The target is thiosulfate:glutathione sulfurtransferase, isoform X2, from a tetrapod. The site is a mostly helical patch where a methionine sits among charged side chains, and the binder is a nanobody.

Target sequence: MPGYREGGYGEAVPSAPVGNNISYEDMKALVAGGGARIFDVRSPEEVANGHIANSINIPVTEIEEALKMDPETFKMKYAVDKPQVDEKNLIFHCQMGRRGALAAEIAKTLGYTNARNYAGGYKEWSEKEGK

Starting nanobody: QVQLQESGGGLVQAGGSLRLSCAASGQTSRIRTMGWFRQAPGKEREFVALINLRDGDTYYADSVQGRFTISRDNAETTVYLQMNSLKPEDTAVYYCAALATSPFNTYLFKKYWGQGTQVTVSS

A model of the two together, with the target as the first chain:
């Protein structure tokens, strides 16, 4: 599956069907269900201004190192269990999709074959969830 | 380099209490997190508790929530695990762990382990 995300930046990025992206509606269902592993790859400052419930912040610059850590080190650093490589509901997101797509690609390279990007990001989430 | 020294293990009857200590020495200014893991015979090592040394936030395994308390000494890099209402299933070797930044690459962390201290809870 080509790795281009919905709503990518620049005209040169193809708008291919993206099996690796999830929609707002699917994201809403996963958040409501409570079992998804959602990683917000924005900066800590962005997360401090609002975030998706139950997401765990791992900035995009840390994602490769984080997913290479042994599970005990991951738990000590991020205070949650490291996702297993076969996790079916492993979601990355950022503000508008670009950093989340990169994180999902990194995860897939490391064996997390079901990793997906919420391409609408926190921008879409906050707009649809209302103020 | 970081060295960890555990103490406080022993034999206790079910319902009793024990307090474990872990003193860190060496390059302790690089330590970001300290915590406890345990390993019962024939089982994999499991998470028990951790404390973030920067903000004081604590986290616990579900199995010990409400019974165990992790804390730290203000003046030293020493952490404690107060274990109350002990059960036979808490029997294990308890290991102190510390997570520290690498001096040459701040994106890398190194984990350090103590030697372990035996806790045995009799019925």

All structures and outcomes here are computed, and none has been tested at the bench. Numbering is sequential along each chain, and residues are the nanobody's unless marked as the target's.

Initially, Thr33, Phe37, Ala97 and Leu99 surround target Met76, while framework Arg45 forms a salt bridge with target Glu72. Each mutant is built from, and compared with, the best design so far, called the parent.

## Mutant 1

Ala98 to Met and Leu108 to Arg, both in CDR3, leave predicted binding about unchanged. Position 98 still only grazes target Met76, and the arginine makes no salt bridge with nearby target Glu65. Phe109 picks up contact with target Met69, but the parent stays.

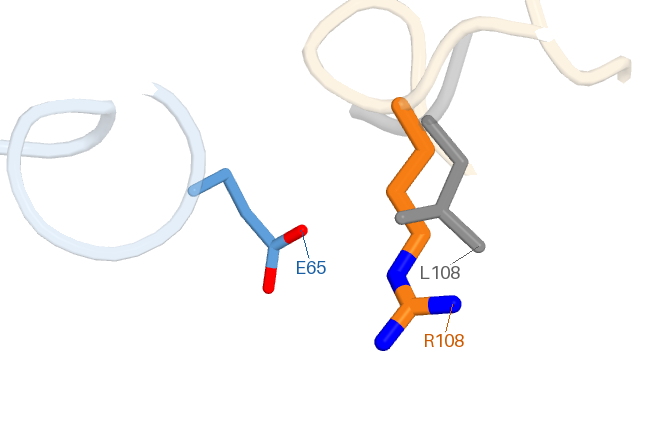
Leu108 to Arg beside target Glu65, with the old side chain gray, the new one orange and the target's residue blue. Dashes in these pictures mark polar contacts in a single prediction; the discussion ignores those that don't recur across predictions.

## Mutant 2

Tyr107 to Arg and Lys111 to Leu, in CDR3, are predicted to strengthen binding. Where the tyrosine brushed target Glu65, Arg107 hydrogen-bonds to the backbone of target Thr61. Leu111 gives up lysine's salt bridges to target Asp70 and Glu72 and its hydrogen bond to target Thr73, and lies against target Glu72 and Met76. Leu50 loses contact with target Lys75, and Ala97 with target Met76.

Exposed salt bridges often contribute little because water competes for the charges, which may make this trade affordable. Neither edit can be credited alone, and both pass into the new parent.

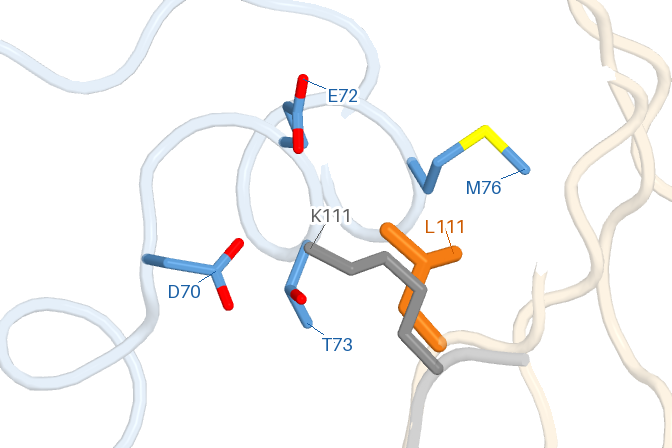
Lys111 to Leu with target Asp70, Glu72, Thr73 and Met76.

## Mutant 3

Thr33 to Ile and Gly35 to Arg in CDR1, with Leu50 to Ile and Tyr59 to Phe in CDR2, are strongly disfavored by the calculation. In the parent these positions border target Met76 and Ala79; the mutant cannot be placed reliably. A long, charged arginine replacing glycine may crowd the methionine.

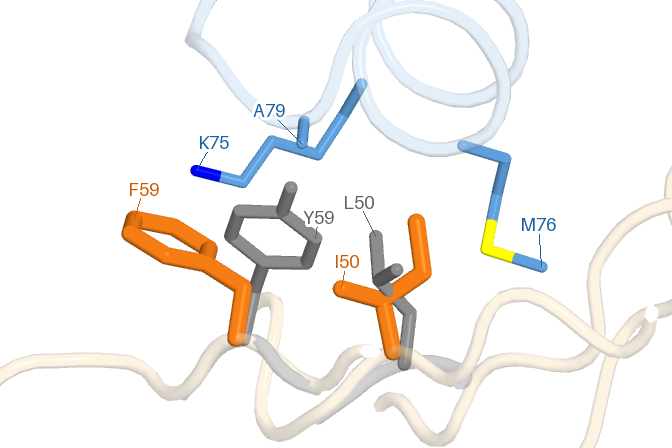
Leu50 to Ile and Tyr59 to Phe, overlaid on the parent's pose, with target Lys75, Met76 and Ala79.

## Mutant 4

Thr33 to Ser and, in CDR2, Asp57 to Ile are predicted to weaken binding greatly. No dependable complex emerges. Serine lacks a methyl group that may help threonine fit against target Met76, though Asp57, despite having no lasting target contact, could matter to its own loop.

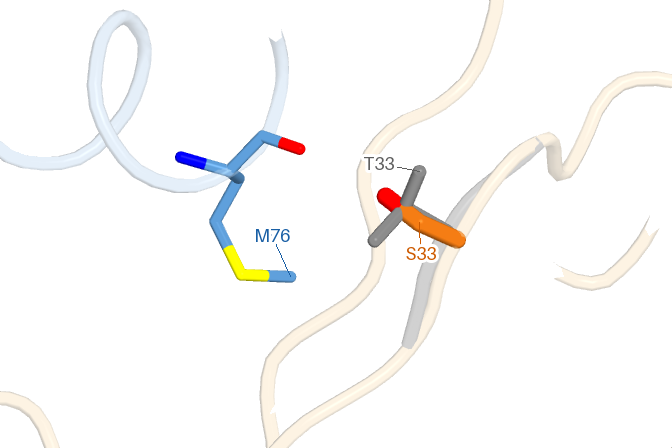
Thr33 to Ser, overlaid on the parent's pose, beside target Met76.

## Mutant 5

With Leu99 to Met and Leu108 to His in CDR3, predicted binding weakens sharply. Met99 touches target Met76 and Lys77 just as leucine does, and His108 loses only a glancing contact with target Glu65. The contacts do not explain so large a drop.

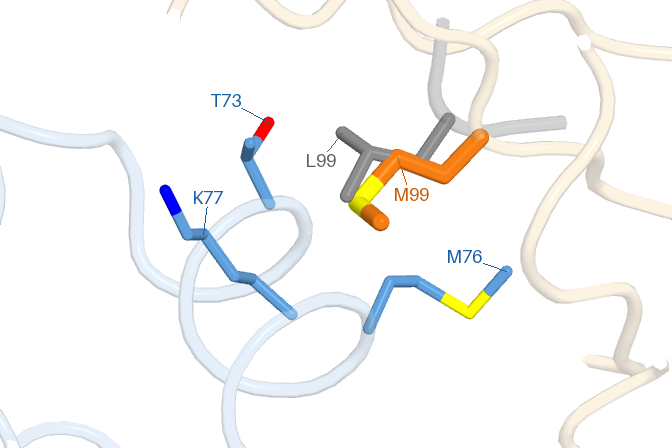
Leu99 to Met with target Thr73, Met76 and Lys77.

## Mutant 6

Arg107 to Leu with Leu111 to Phe is heavily disfavored by the calculation, and the binding geometry becomes uncertain. A leucine side chain cannot hydrogen-bond to target Thr61, and a rigid ring may fit poorly against target Glu72 and Met76.

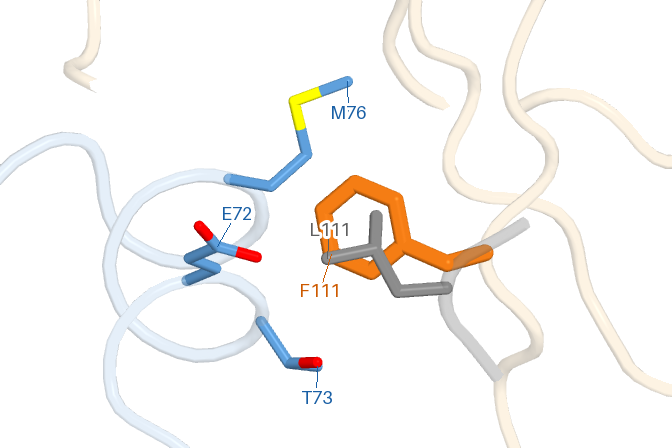
Leu111 to Phe with target Glu72, Thr73 and Met76.

## Mutant 7

Changing Arg107 to His and Leu111 to Glu is predicted to weaken binding severely, leaving no trustworthy placement. Histidine may be too short to reach target Thr61, while glutamate would replace nonpolar packing with a negative charge beside target Glu72.

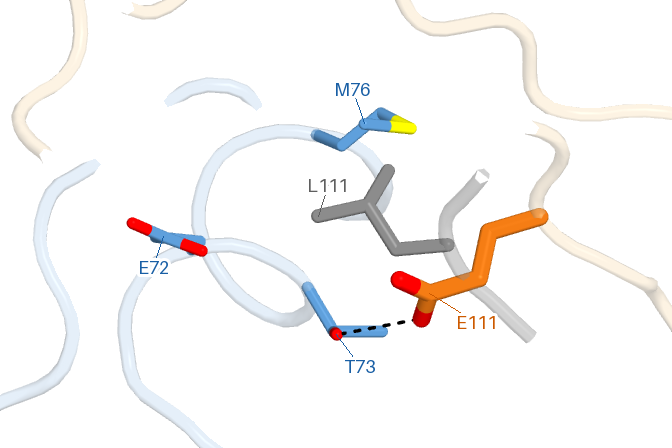
Leu111 to Glu with target Glu72, Thr73 and Met76.

## Mutant 8

Asp57 to Ile, together with Phe104 to Tyr, Leu108 to Ile and Phe109 to Tyr in CDR3, is strongly disfavored by the calculation. Positions 57 and 104 have no persistent target contact before or after, and 108 loses its light touch on target Glu65. Whereas Phe109 rests on target Lys77, Tyr109 leans on and hydrogen-bonds to target Glu72, which suggests a shifted interface. A new hydrogen bond does not guarantee a better design.

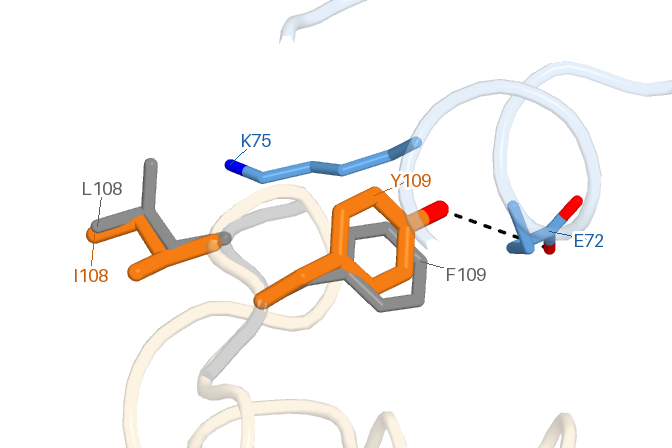
Phe109 to Tyr and Leu108 to Ile, with the parent overlaid on the new pose, and target Glu72 and Lys75.

## Mutant 9

For Tyr59 to Met, Leu99 to Ile, Phe109 to Tyr and Leu111 to Ile, the prediction is much weaker binding, with no settled complex. The replaced residues cover target Glu72, Met76, Lys77 and Ala79. Isoleucine branches closer to the backbone than leucine, so even these conservative edits may spoil the fit.

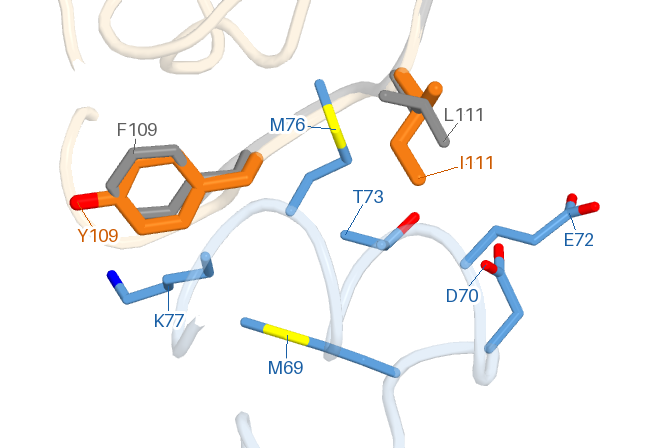
Phe109 to Tyr and Leu111 to Ile, overlaid on the parent's pose, with target Met69, Glu72, Met76 and Lys77.

## Mutant 10

Asn52 to Arg in CDR2, paired with Phe109 to Tyr, is heavily disfavored by the calculation. The nanobody's position is unresolved, so the ring's contact with target Lys77 cannot be followed. Asn52 has no stable target contact to lose, but arginine's bulk or charge may be hard to accommodate.

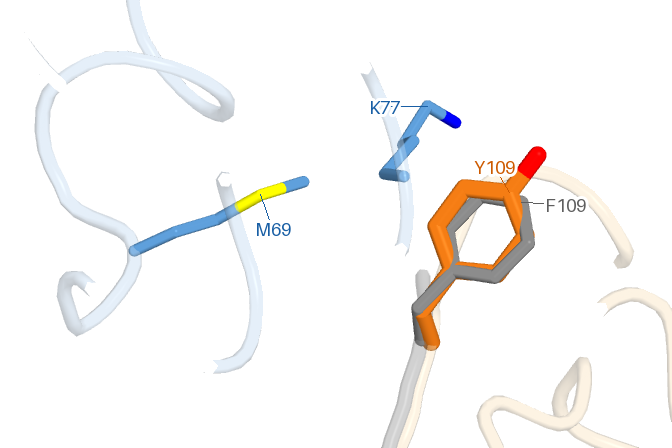
Phe109 to Tyr, overlaid on the parent's pose, with target Met69 and Lys77.

## Mutant 11

Leu108 to Phe and Leu111 to Phe are predicted to weaken binding greatly. The parent's leucines skim target Glu65 and cover target Glu72 and Met76, respectively; the rings yield no reliable arrangement. As in mutant 6, phenylalanine may be too large at 111, though neither mutant isolates it.

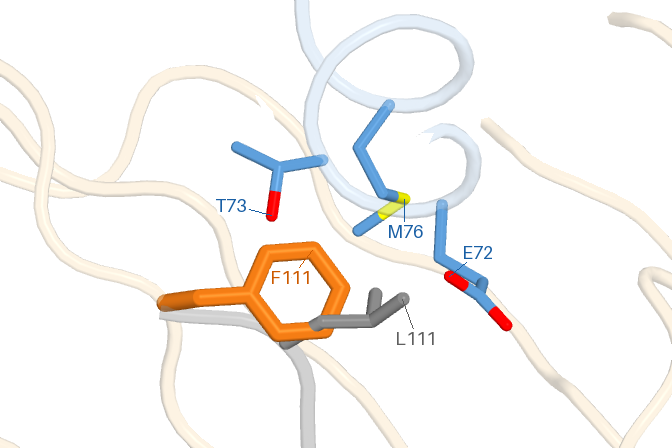
Leu111 to Phe beside target Glu72, Thr73 and Met76.

## Mutant 12

Gly35 to Leu plus Leu111 to Tyr is strongly disfavored by the calculation, which finds no convincing way to dock the mutant. Both positions adjoin target Met76 in the parent, so enlarging them may leave it too little room.

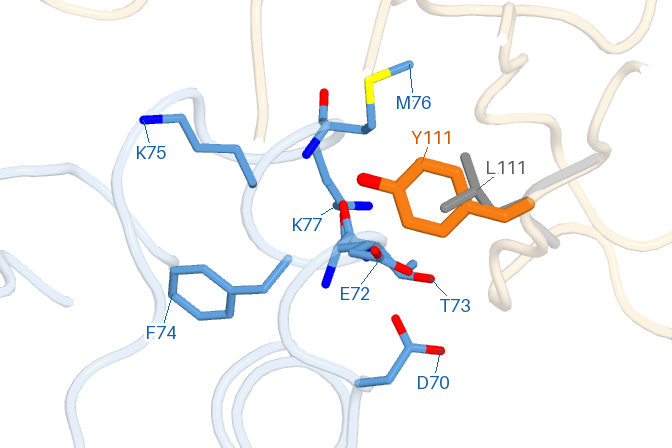
Leu111 to Tyr, overlaid on the parent's pose, with target Asp70 and Glu72 through Lys77.

## Mutant 13

After Thr33 to Asp and Leu50 to Ile, predicted binding falls steeply and the pose is in doubt. Both original residues contact target Met76, and Leu50 also meets target Ala79. Burying aspartate's charge against methionine is probably costly, although isoleucine at 50, also present in mutant 3, may contribute.

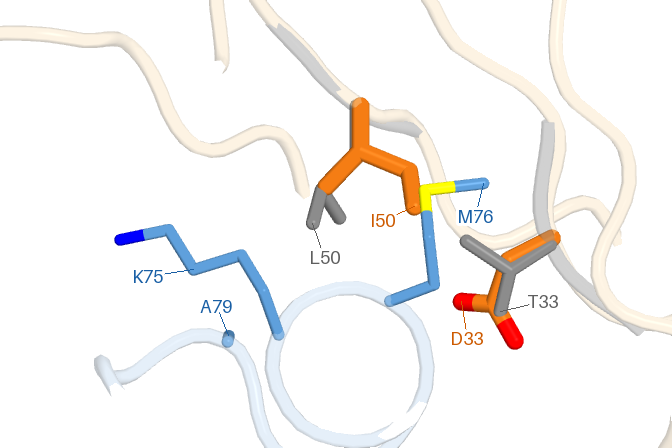
Leu50 to Ile and Thr33 to Asp, overlaid on the parent's pose, with target Lys75, Met76 and Ala79.

## Mutant 14

Asn52 to Ile, Arg107 to Gly, Leu108 to Ile and Phe109 to Tyr are together about neutral in the calculation. Gly107 forfeits the bond to target Thr61 and only grazes target Glu65, from which Ile108 drifts away. Tyr109 keeps the packing on target Lys77 and adds a hydrogen bond to it, while Thr33 gains one to the backbone of target Met76. Gains and losses plausibly cancel, and the parent stays.

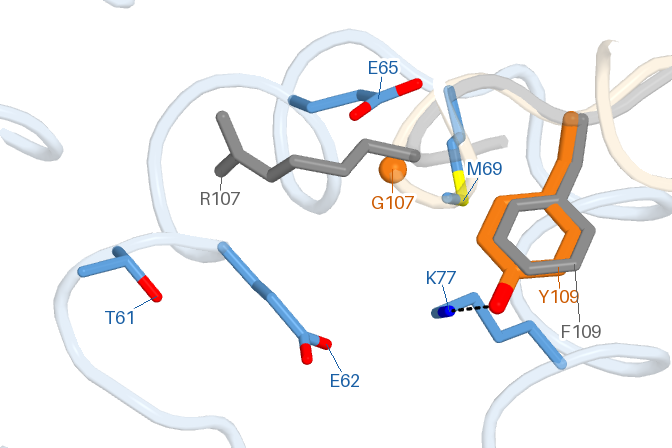
Phe109 to Tyr and Arg107 to Gly with target Thr61, Glu65 and Lys77.

## Mutant 15

Tyr59 to Asn and Leu99 to Phe are predicted to weaken binding severely, and no clear pose remains. Asparagine may lose the ring's cover over target Ala79, while phenylalanine may overfill leucine's place against target Met76 and Lys77.

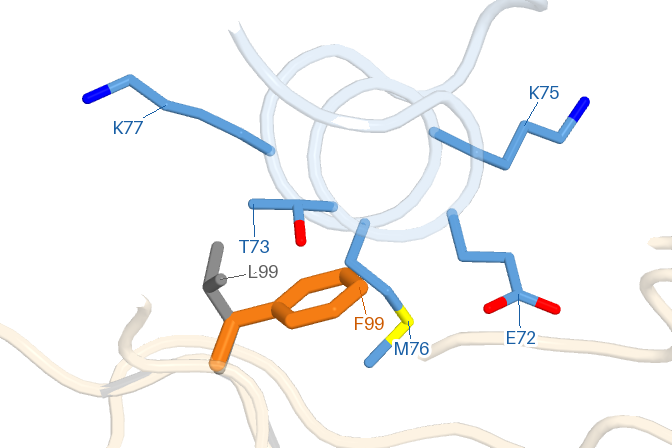
Leu99 to Phe, overlaid on the parent's pose, with target Glu72, Met76 and Lys77.

## Mutant 16

Arg32 to Tyr in CDR1, Asn52 to Ile in CDR2, and Thr106 to Pro and Phe109 to Tyr in CDR3 are favored by the calculation, and all are kept. Arg32 has no lasting target contact, whereas Tyr32 lies against target Lys77. As in mutant 14, Tyr109 both rests on and hydrogen-bonds to that lysine, and Thr33 bonds to the backbone of target Met76.

Tyrosine suits lysine, offering a ring for its hydrocarbon stem and a hydroxyl for hydrogen bonding, and removing arginine may ease charge repulsion. Positions 52 and 106 still make no regular target contact, though proline may stiffen CDR3. The credit belongs to the combination.

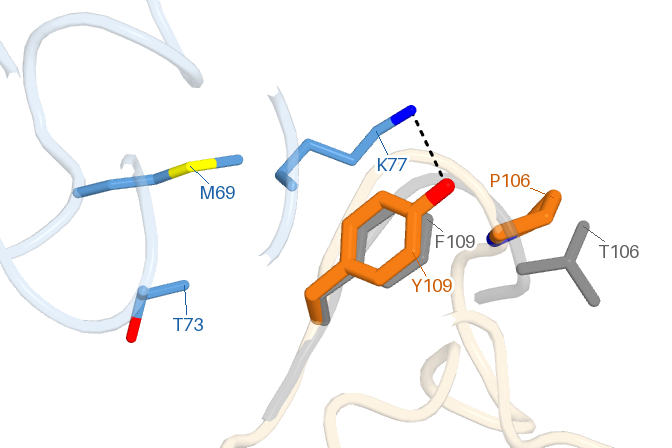
Phe109 to Tyr and Thr106 to Pro with target Met69, Thr73 and Lys77.

## The resulting design

Mutant 16, which also carries the edits of mutant 2, is the best overall. It is predicted to bind far more strongly than the starting nanobody, and its interface is modelled with confidence.

Final sequence: QVQLQESGGGLVQAGGSLRLSCAASGQTSRIYTMGWFRQAPGKEREFVALIILRDGDTYYADSVQGRFTISRDNAETTVYLQMNSLKPEDTAVYYCAALATSPFNPRLYKLYWGQGTQVTVSS

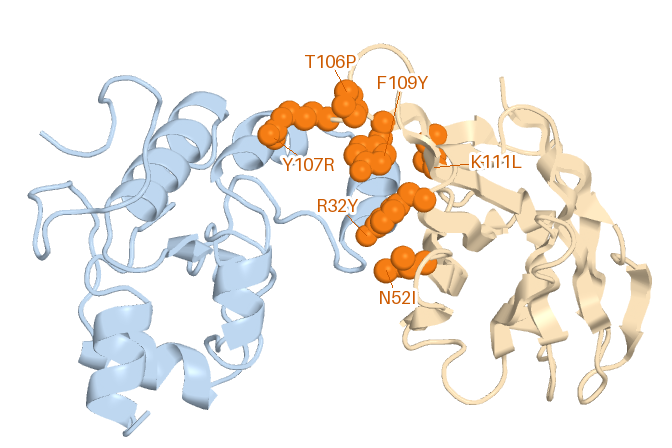
The final complex, with the target pale blue, the nanobody pale orange and side chains that differ from the start as orange spheres.

The predictions favor a snug, uncharged surround for target Met76, made of Thr33, Phe37 and leucines at 50, 99 and 111, with Gly35 left small. They favor tyrosines at 32 and 109 against target Lys77, although Tyr109 also appears in strongly disfavored mutants and is no guarantee of improvement.

Around this core, the preferred design keeps Arg45 and Trp113 on target Glu72, aromatic Phe47 on target Lys75 and Tyr59 on target Ala79. Arg107 supplies a long hydrogen-bond donor for target Thr61, and Leu108 lies against target Glu65.

Because every mutant combines edits, the warnings are inferences: avoid adding charge or bulk around target Met76, and do not assume that isoleucine or methionine can stand in for the leucines that enclose it.